# Side-chain choices in an antibody against a blue copper domain

The target is a blue (type 1) copper domain-containing protein from Flavobacteriaceae, and the sequence used here may cover just one domain of it.

Target sequence: MTLTTVLYTNAQTMKKDAMMAAADQVNIISLEQTAGEFTQKSVTVNAGTYIFEVANNGVDHNVGFVLVRKGDDLSKPENHIKTAYVTAPVGTDKSETSQPTTLTKGEYVYFCPLNPTSTDNLLIVK

The binder is an antibody Fv, starting from these VH and VL chains: VH: QVQLVQSGAEVKKPGASVKVSCKAFGYTLFYSEIHWVRQAPGQGLEWVGWIDPFFGDTNYAQKFQGRVTMTRDTSISTAYMELSRLRSDDTAVYYCARFVHDPPEDLIWGQGTMVTVSS VL: DIQMTQSPSSVSASVGDRVTIACRASESVSNSLNWYQQRPGKAPQLLIYAASKLQSGVPSRFSGSGSGTDFTLTINSLQPEDFATYYCQQLRSSTKTFGGGTKLEIK

Numbering runs sequentially along each chain rather than following an antibody scheme. Binder residues carry the label VH or VL, and unlabelled residues belong to the target.

The site consists mostly of loops, including Asp60 to Gly64 and Pro113 to Ser118, along with Leu74, Ser75, His80, Tyr85 and Pro89. Strands contribute Val66 and Phe111, and a helix contributes Pro77. All structures and binding effects described here are computed predictions, not measurements. Each design is made from, and compared with, the best one so far, called the reference.

## 1. VH F54T

In the starting design, VH Phe54 of CDR-H2 rests against the target's Val66, Tyr85 and Pro113. Consider F54T, which tends to worsen predicted binding. The variant cannot be placed reliably on the target, so its contacts are unknown. Threonine is probably too short and polar to cover this hydrophobic patch, and phenylalanine stays.

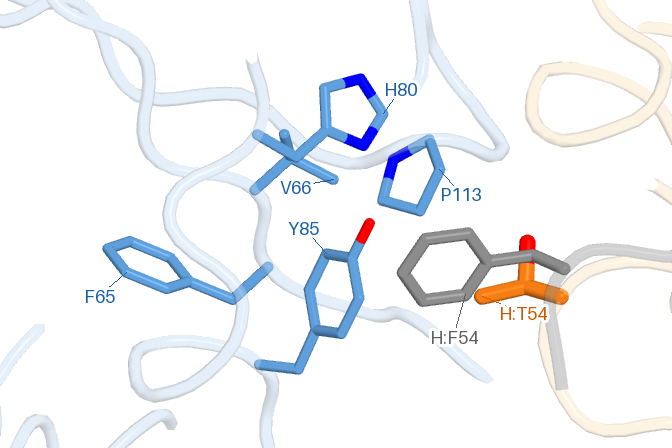
VH F54T beside target Val66, Tyr85 and Pro113, with the old side chain in gray, the new one in orange and target residues in blue. In every panel, a dashed line is a polar contact in that particular model; the text goes by what most predictions agree on, which may be fewer bonds.

## 2. VH F55T

The neighbouring VH Phe55 lies across Gly64, Val86, Ala88 and Pro89. When F55T is introduced into the reference, modelled binding declines, and no dependable bound arrangement emerges. Small residues such as glycine and alanine let a flat ring approach the backbone closely, a fit that threonine presumably cannot reproduce. The reference is unchanged.

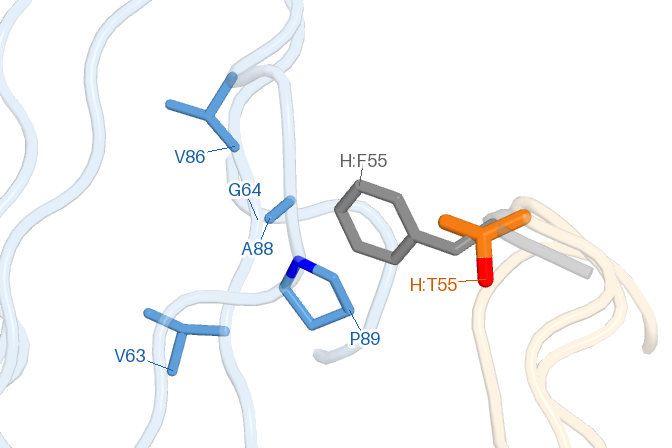
VH F55T, with the variant laid onto the earlier design's pose, near target Gly64, Val86, Ala88 and Pro89.

## 3. VH F54R

This design puts arginine in place of the VH Phe54 ring that meets Val66, Tyr85 and Pro113. Predicted affinity following F54R decreases relative to the reference, and the geometry of the complex is uncertain. Arginine has the reach that threonine lacks, but burying its charge is costly. The common problem is likely the loss of a nonpolar ring, and the substitution is dropped.

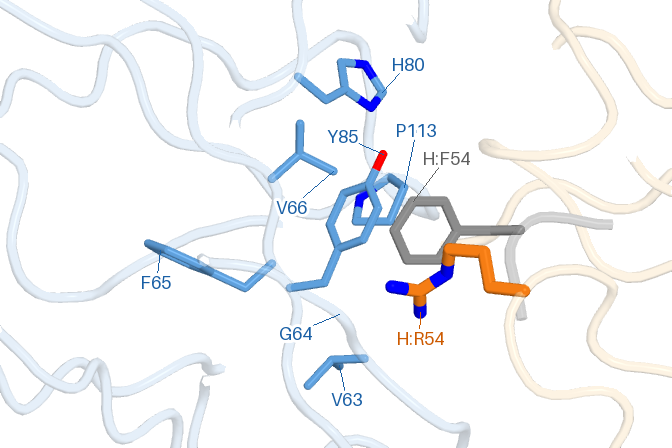
VH F54R with target residues including Val66, His80, Tyr85 and Pro113.

## 4. VH F30L

VH Phe30, in CDR-H1, touches Pro77 and His80, and here it becomes leucine. With F30L, the modelled complex seems more tightly bound, and this design becomes the reference.

Leucine keeps the Pro77 contact but gives up His80. Elsewhere, the salt bridge between VL Arg92 and the target's Asp60 disappears. These losses do not explain the gain, although a smaller hydrophobic side chain may sit more comfortably against Pro77.

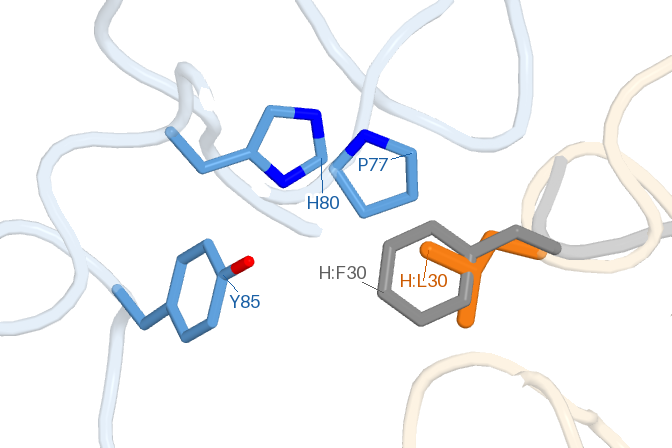
VH F30L near target Pro77, His80 and Tyr85.

## 5. VH F55W

Tryptophan now replaces VH Phe55, enlarging the ring that covers Gly64, Val86, Ala88 and Pro89. The F55W variant shows reduced predicted binding and is set aside. Its placement is too uncertain for contacts to be read. Since threonine also does worse here, the surface appears to suit the particular size and shape of phenylalanine, with aromatic character alone being insufficient.

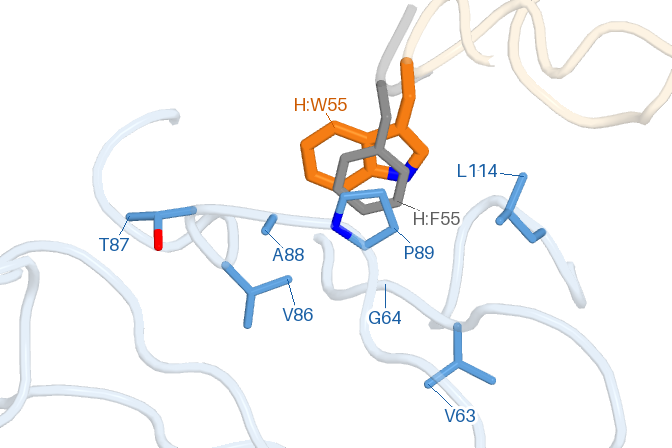
VH F55W among target Val63, Gly64, Val86, Ala88, Pro89 and Leu114.

## 6. VH P103K

VH Pro103, in CDR-H3, has no consistent contact with the target. Consider P103K, which tends to improve computed binding and is carried forward alongside VH F30L.

The lysine lies against Thr117, and contacts also appear between VH Phe55 and Val63, VH Val100 and Pro116, and VH Asp102 and Asn115. VH Asp102 loses a hydrogen bond to His61. Proline restricts the backbone, so removing it may let the loop settle along the target's Asn115 to Thr117 stretch. This design alone cannot separate the loss of proline from the arrival of lysine.

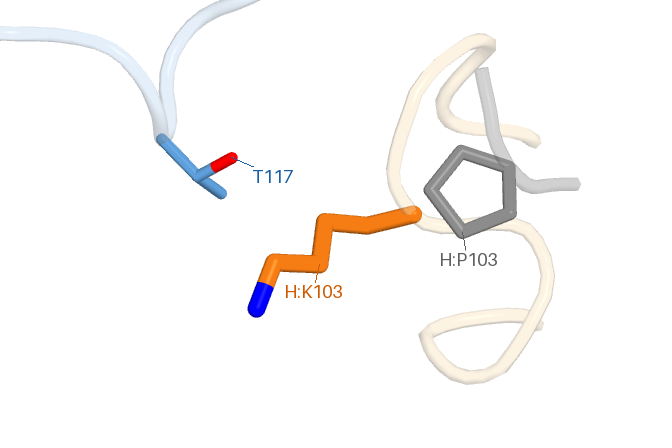
VH P103K beside target Thr117.

## 7. VH H101T

VH His101 of CDR-H3 sits against the target's His61 and is exchanged for threonine. When H101T is introduced into the reference, predicted binding declines sharply. The model offers no trustworthy complex. A short, branched side chain probably cannot replace the broad contact that an imidazole ring makes with His61, so histidine is retained.

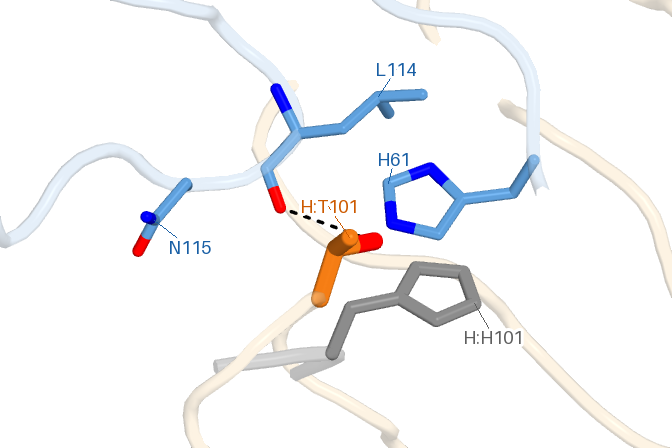
VH H101T with target His61, Leu114 and Asn115.

## 8. VH D102T

Next along the loop, VH Asp102 contacts Asn115. Following D102T, expected affinity decreases relative to the reference, and aspartate stays.

Threonine still touches Asn115, reaches Gly36 as well, and forms a hydrogen bond to Thr117. The contacts therefore do not account for the result. Aspartate's charge or its influence on loop shape may matter, and a longer list of contacts need not mean a better design.

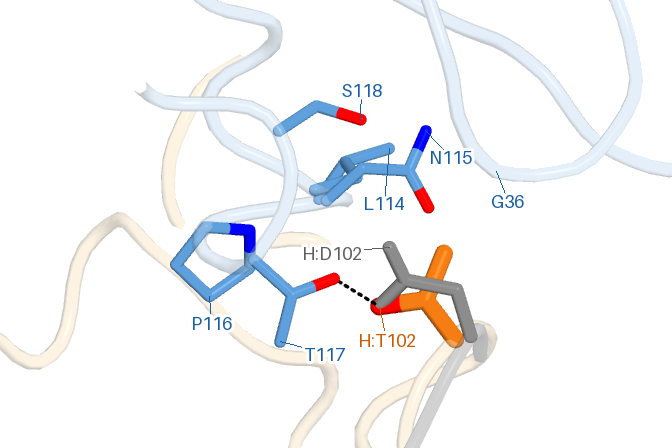
VH D102T near target Gly36, Asn115, Thr117 and Ser118.

## 9. VH F54M

Methionine, flexible and nonpolar, replaces VH Phe54 at the patch formed by Val66, Tyr85 and Pro113. With F54M, the predicted complex seems much more loosely bound, and the substitution is not kept. No clear binding position is found. Taken with threonine and arginine, this suggests that the patch needs a rigid, flat ring as well as hydrophobicity.

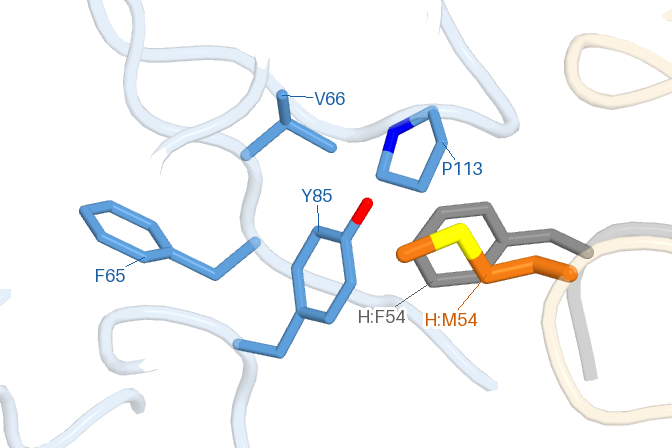
VH F54M with target Phe65, Val66, Tyr85 and Pro113.

## 10. VH Y31Q

VH Tyr31 of CDR-H1 nestles among Leu74, His80, Phe111, Pro113 and Pro116, and it hydrogen-bonds to His80 and the backbone of Leu74. The Y31Q variant shows greatly reduced binding in the prediction, leaving the reference as it is. Its interface cannot be described with confidence. Glutamine can form hydrogen bonds, but it likely lacks the ring needed to fill this space and hold a polar group in position.

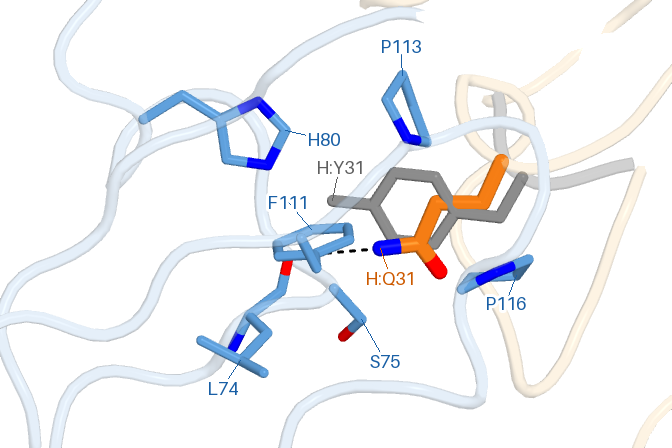
VH Y31Q among target Leu74, His80, Phe111, Pro113 and Pro116.

## 11. VH D52E

VH Asp52 of CDR-H2 touches Leu114, and glutamate offers the same charge on a longer side chain. Consider D52E, which tends to improve predicted binding. It joins VH F30L and P103K in the reference.

Glutamate also touches Leu114, so no new partner explains the gain. Its extra methylene may fit better against the leucine while letting the carboxylate stay nearer to water.

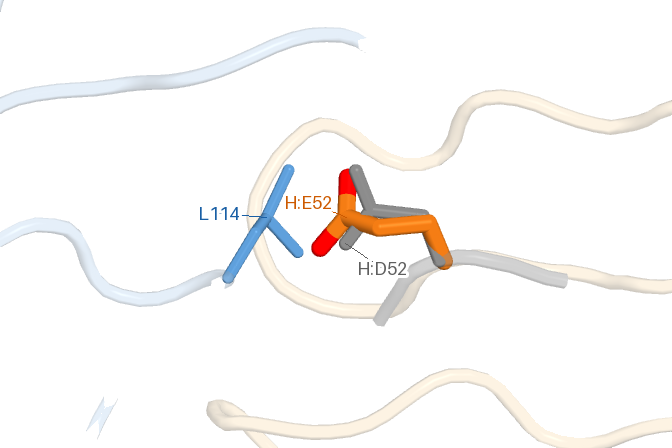
VH D52E beside target Leu114.

## 12. VH H101T with VH Glu52 present

VH His101 still contacts His61 in the updated reference. When H101T is introduced into this background, computed binding falls steeply, again without a well-defined complex. Histidine stays. The agreement with design 7 suggests that the ring matters whichever acidic residue occupies VH position 52.

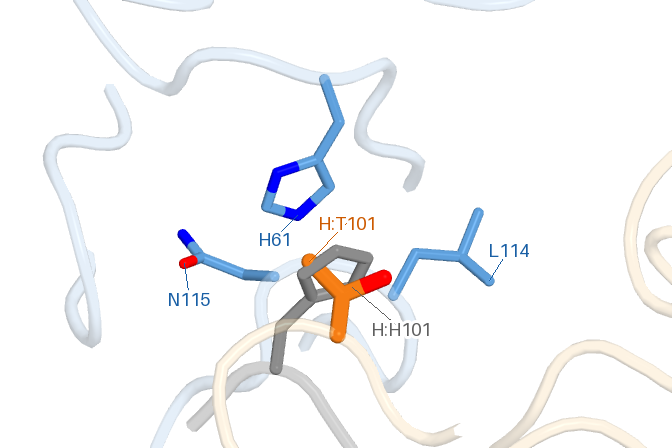
VH H101T shown against target His61, Leu114 and Asn115.

## 13. VH Y31F

This substitution removes only the hydroxyl of VH Tyr31, a residue that hydrogen-bonds to His80 and the Leu74 backbone while resting on His80, Phe111, Pro113 and Pro116. Modelled affinity following Y31F decreases relative to the reference, so tyrosine is kept.

Phenylalanine preserves the ring contacts and also touches Leu74 and Ser75, but the hydrogen bonds are gone. Read with the larger penalty for glutamine, this suggests that the ring provides the basic fit and the hydroxyl adds to it.

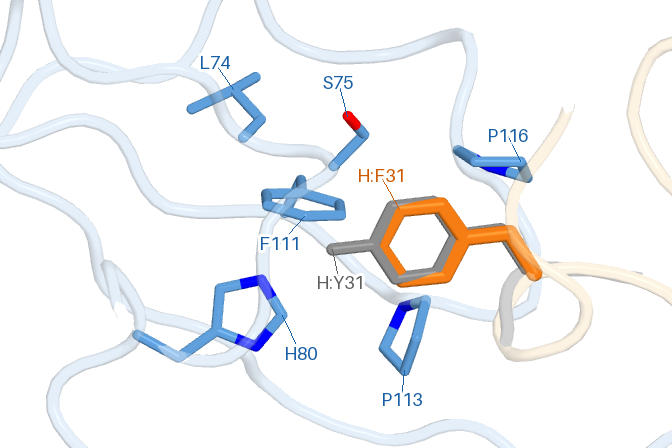
VH Y31F among target Leu74, Ser75, His80, Phe111, Pro113 and Pro116.

## 14. VH P53V

VH Pro53 lies between VH Glu52 and VH Phe54 but makes no lasting contact of its own with the target. With P53V, the computed complex seems more tightly bound, and the design becomes the reference.

Valine does not engage the target consistently either, so direct contacts offer no explanation. Replacing proline may allow CDR-H2 to present the neighbouring side chains more favorably.

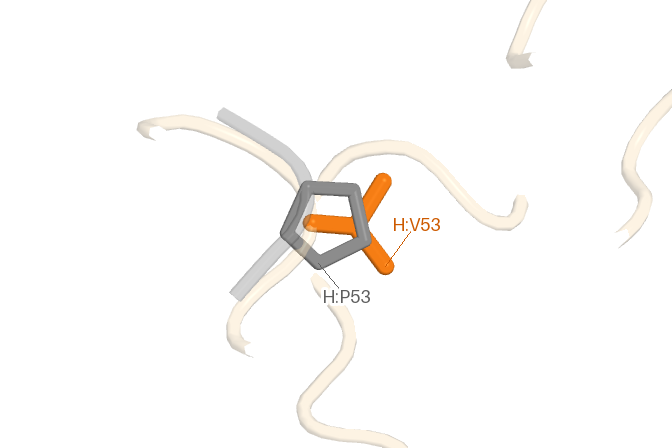
VH P53V, with no target residue near enough to be drawn.

## 15. VH K103S

In the current reference, VH Lys103 only grazes Thr117. The K103S variant shows essentially unchanged predicted binding, and lysine remains. Serine makes similarly faint contact with Thr117. Because a small neutral residue does about as well as a long charged one, the gain in design 6 probably owes more to removing proline than to adding lysine.

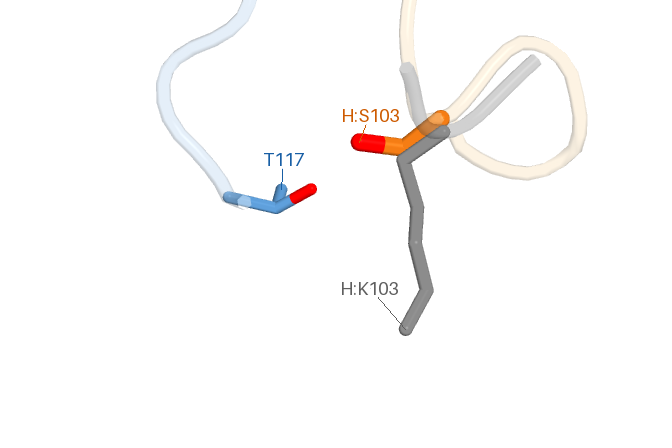
VH K103S beside target Thr117.

## The resulting design and what the target favors

The best design of the series has these sequences: VH: QVQLVQSGAEVKKPGASVKVSCKAFGYTLLYSEIHWVRQAPGQGLEWVGWIEVFFGDTNYAQKFQGRVTMTRDTSISTAYMELSRLRSDDTAVYYCARFVHDKPEDLIWGQGTMVTVSS VL: DIQMTQSPSSVSASVGDRVTIACRASESVSNSLNWYQQRPGKAPQLLIYAASKLQSGVPSRFSGSGSGTDFTLTINSLQPEDFATYYCQQLRSSTKTFGGGTKLEIK

It carries VH F30L, D52E, P53V and P103K, with VL unchanged. It is predicted to bind far better than the start, and its interface is modelled with confidence.

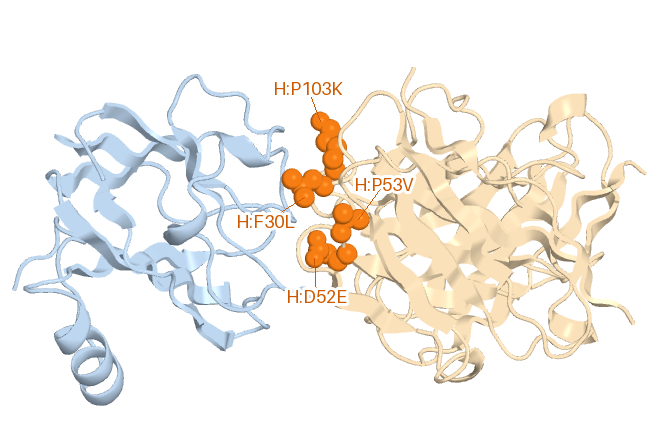
The whole final complex, with the target in pale blue, the binder in pale orange and the side chains that differ from the start as orange spheres.

The predictions favor an interface carried by rings on the VH loops. VH position 31 calls for tyrosine, which fits against Phe111, Pro113 and Pro116 while hydrogen-bonding to His80 and the Leu74 backbone. Phenylalanine is the best residue tried at VH 54, against Val66, Tyr85 and Pro113, and at VH 55, which now covers Val63, Gly64, Pro89 and Leu114. Histidine is strongly preferred to threonine at VH 101, where it meets His61 and Leu114.

Around these rings, the predictions favor leucine at VH 30 against Pro77, glutamate at VH 52 against Leu114, and aspartate at VH 102, which in the best design hydrogen-bonds to Thr117 and the Ser118 backbone. They also favor replacing proline, with valine at VH 53 and with either lysine or serine at VH 103. The changes to avoid are trading the central rings for non-aromatic side chains, enlarging VH Phe55 to tryptophan, removing the hydroxyl of VH Tyr31, and exchanging VH Asp102 for threonine.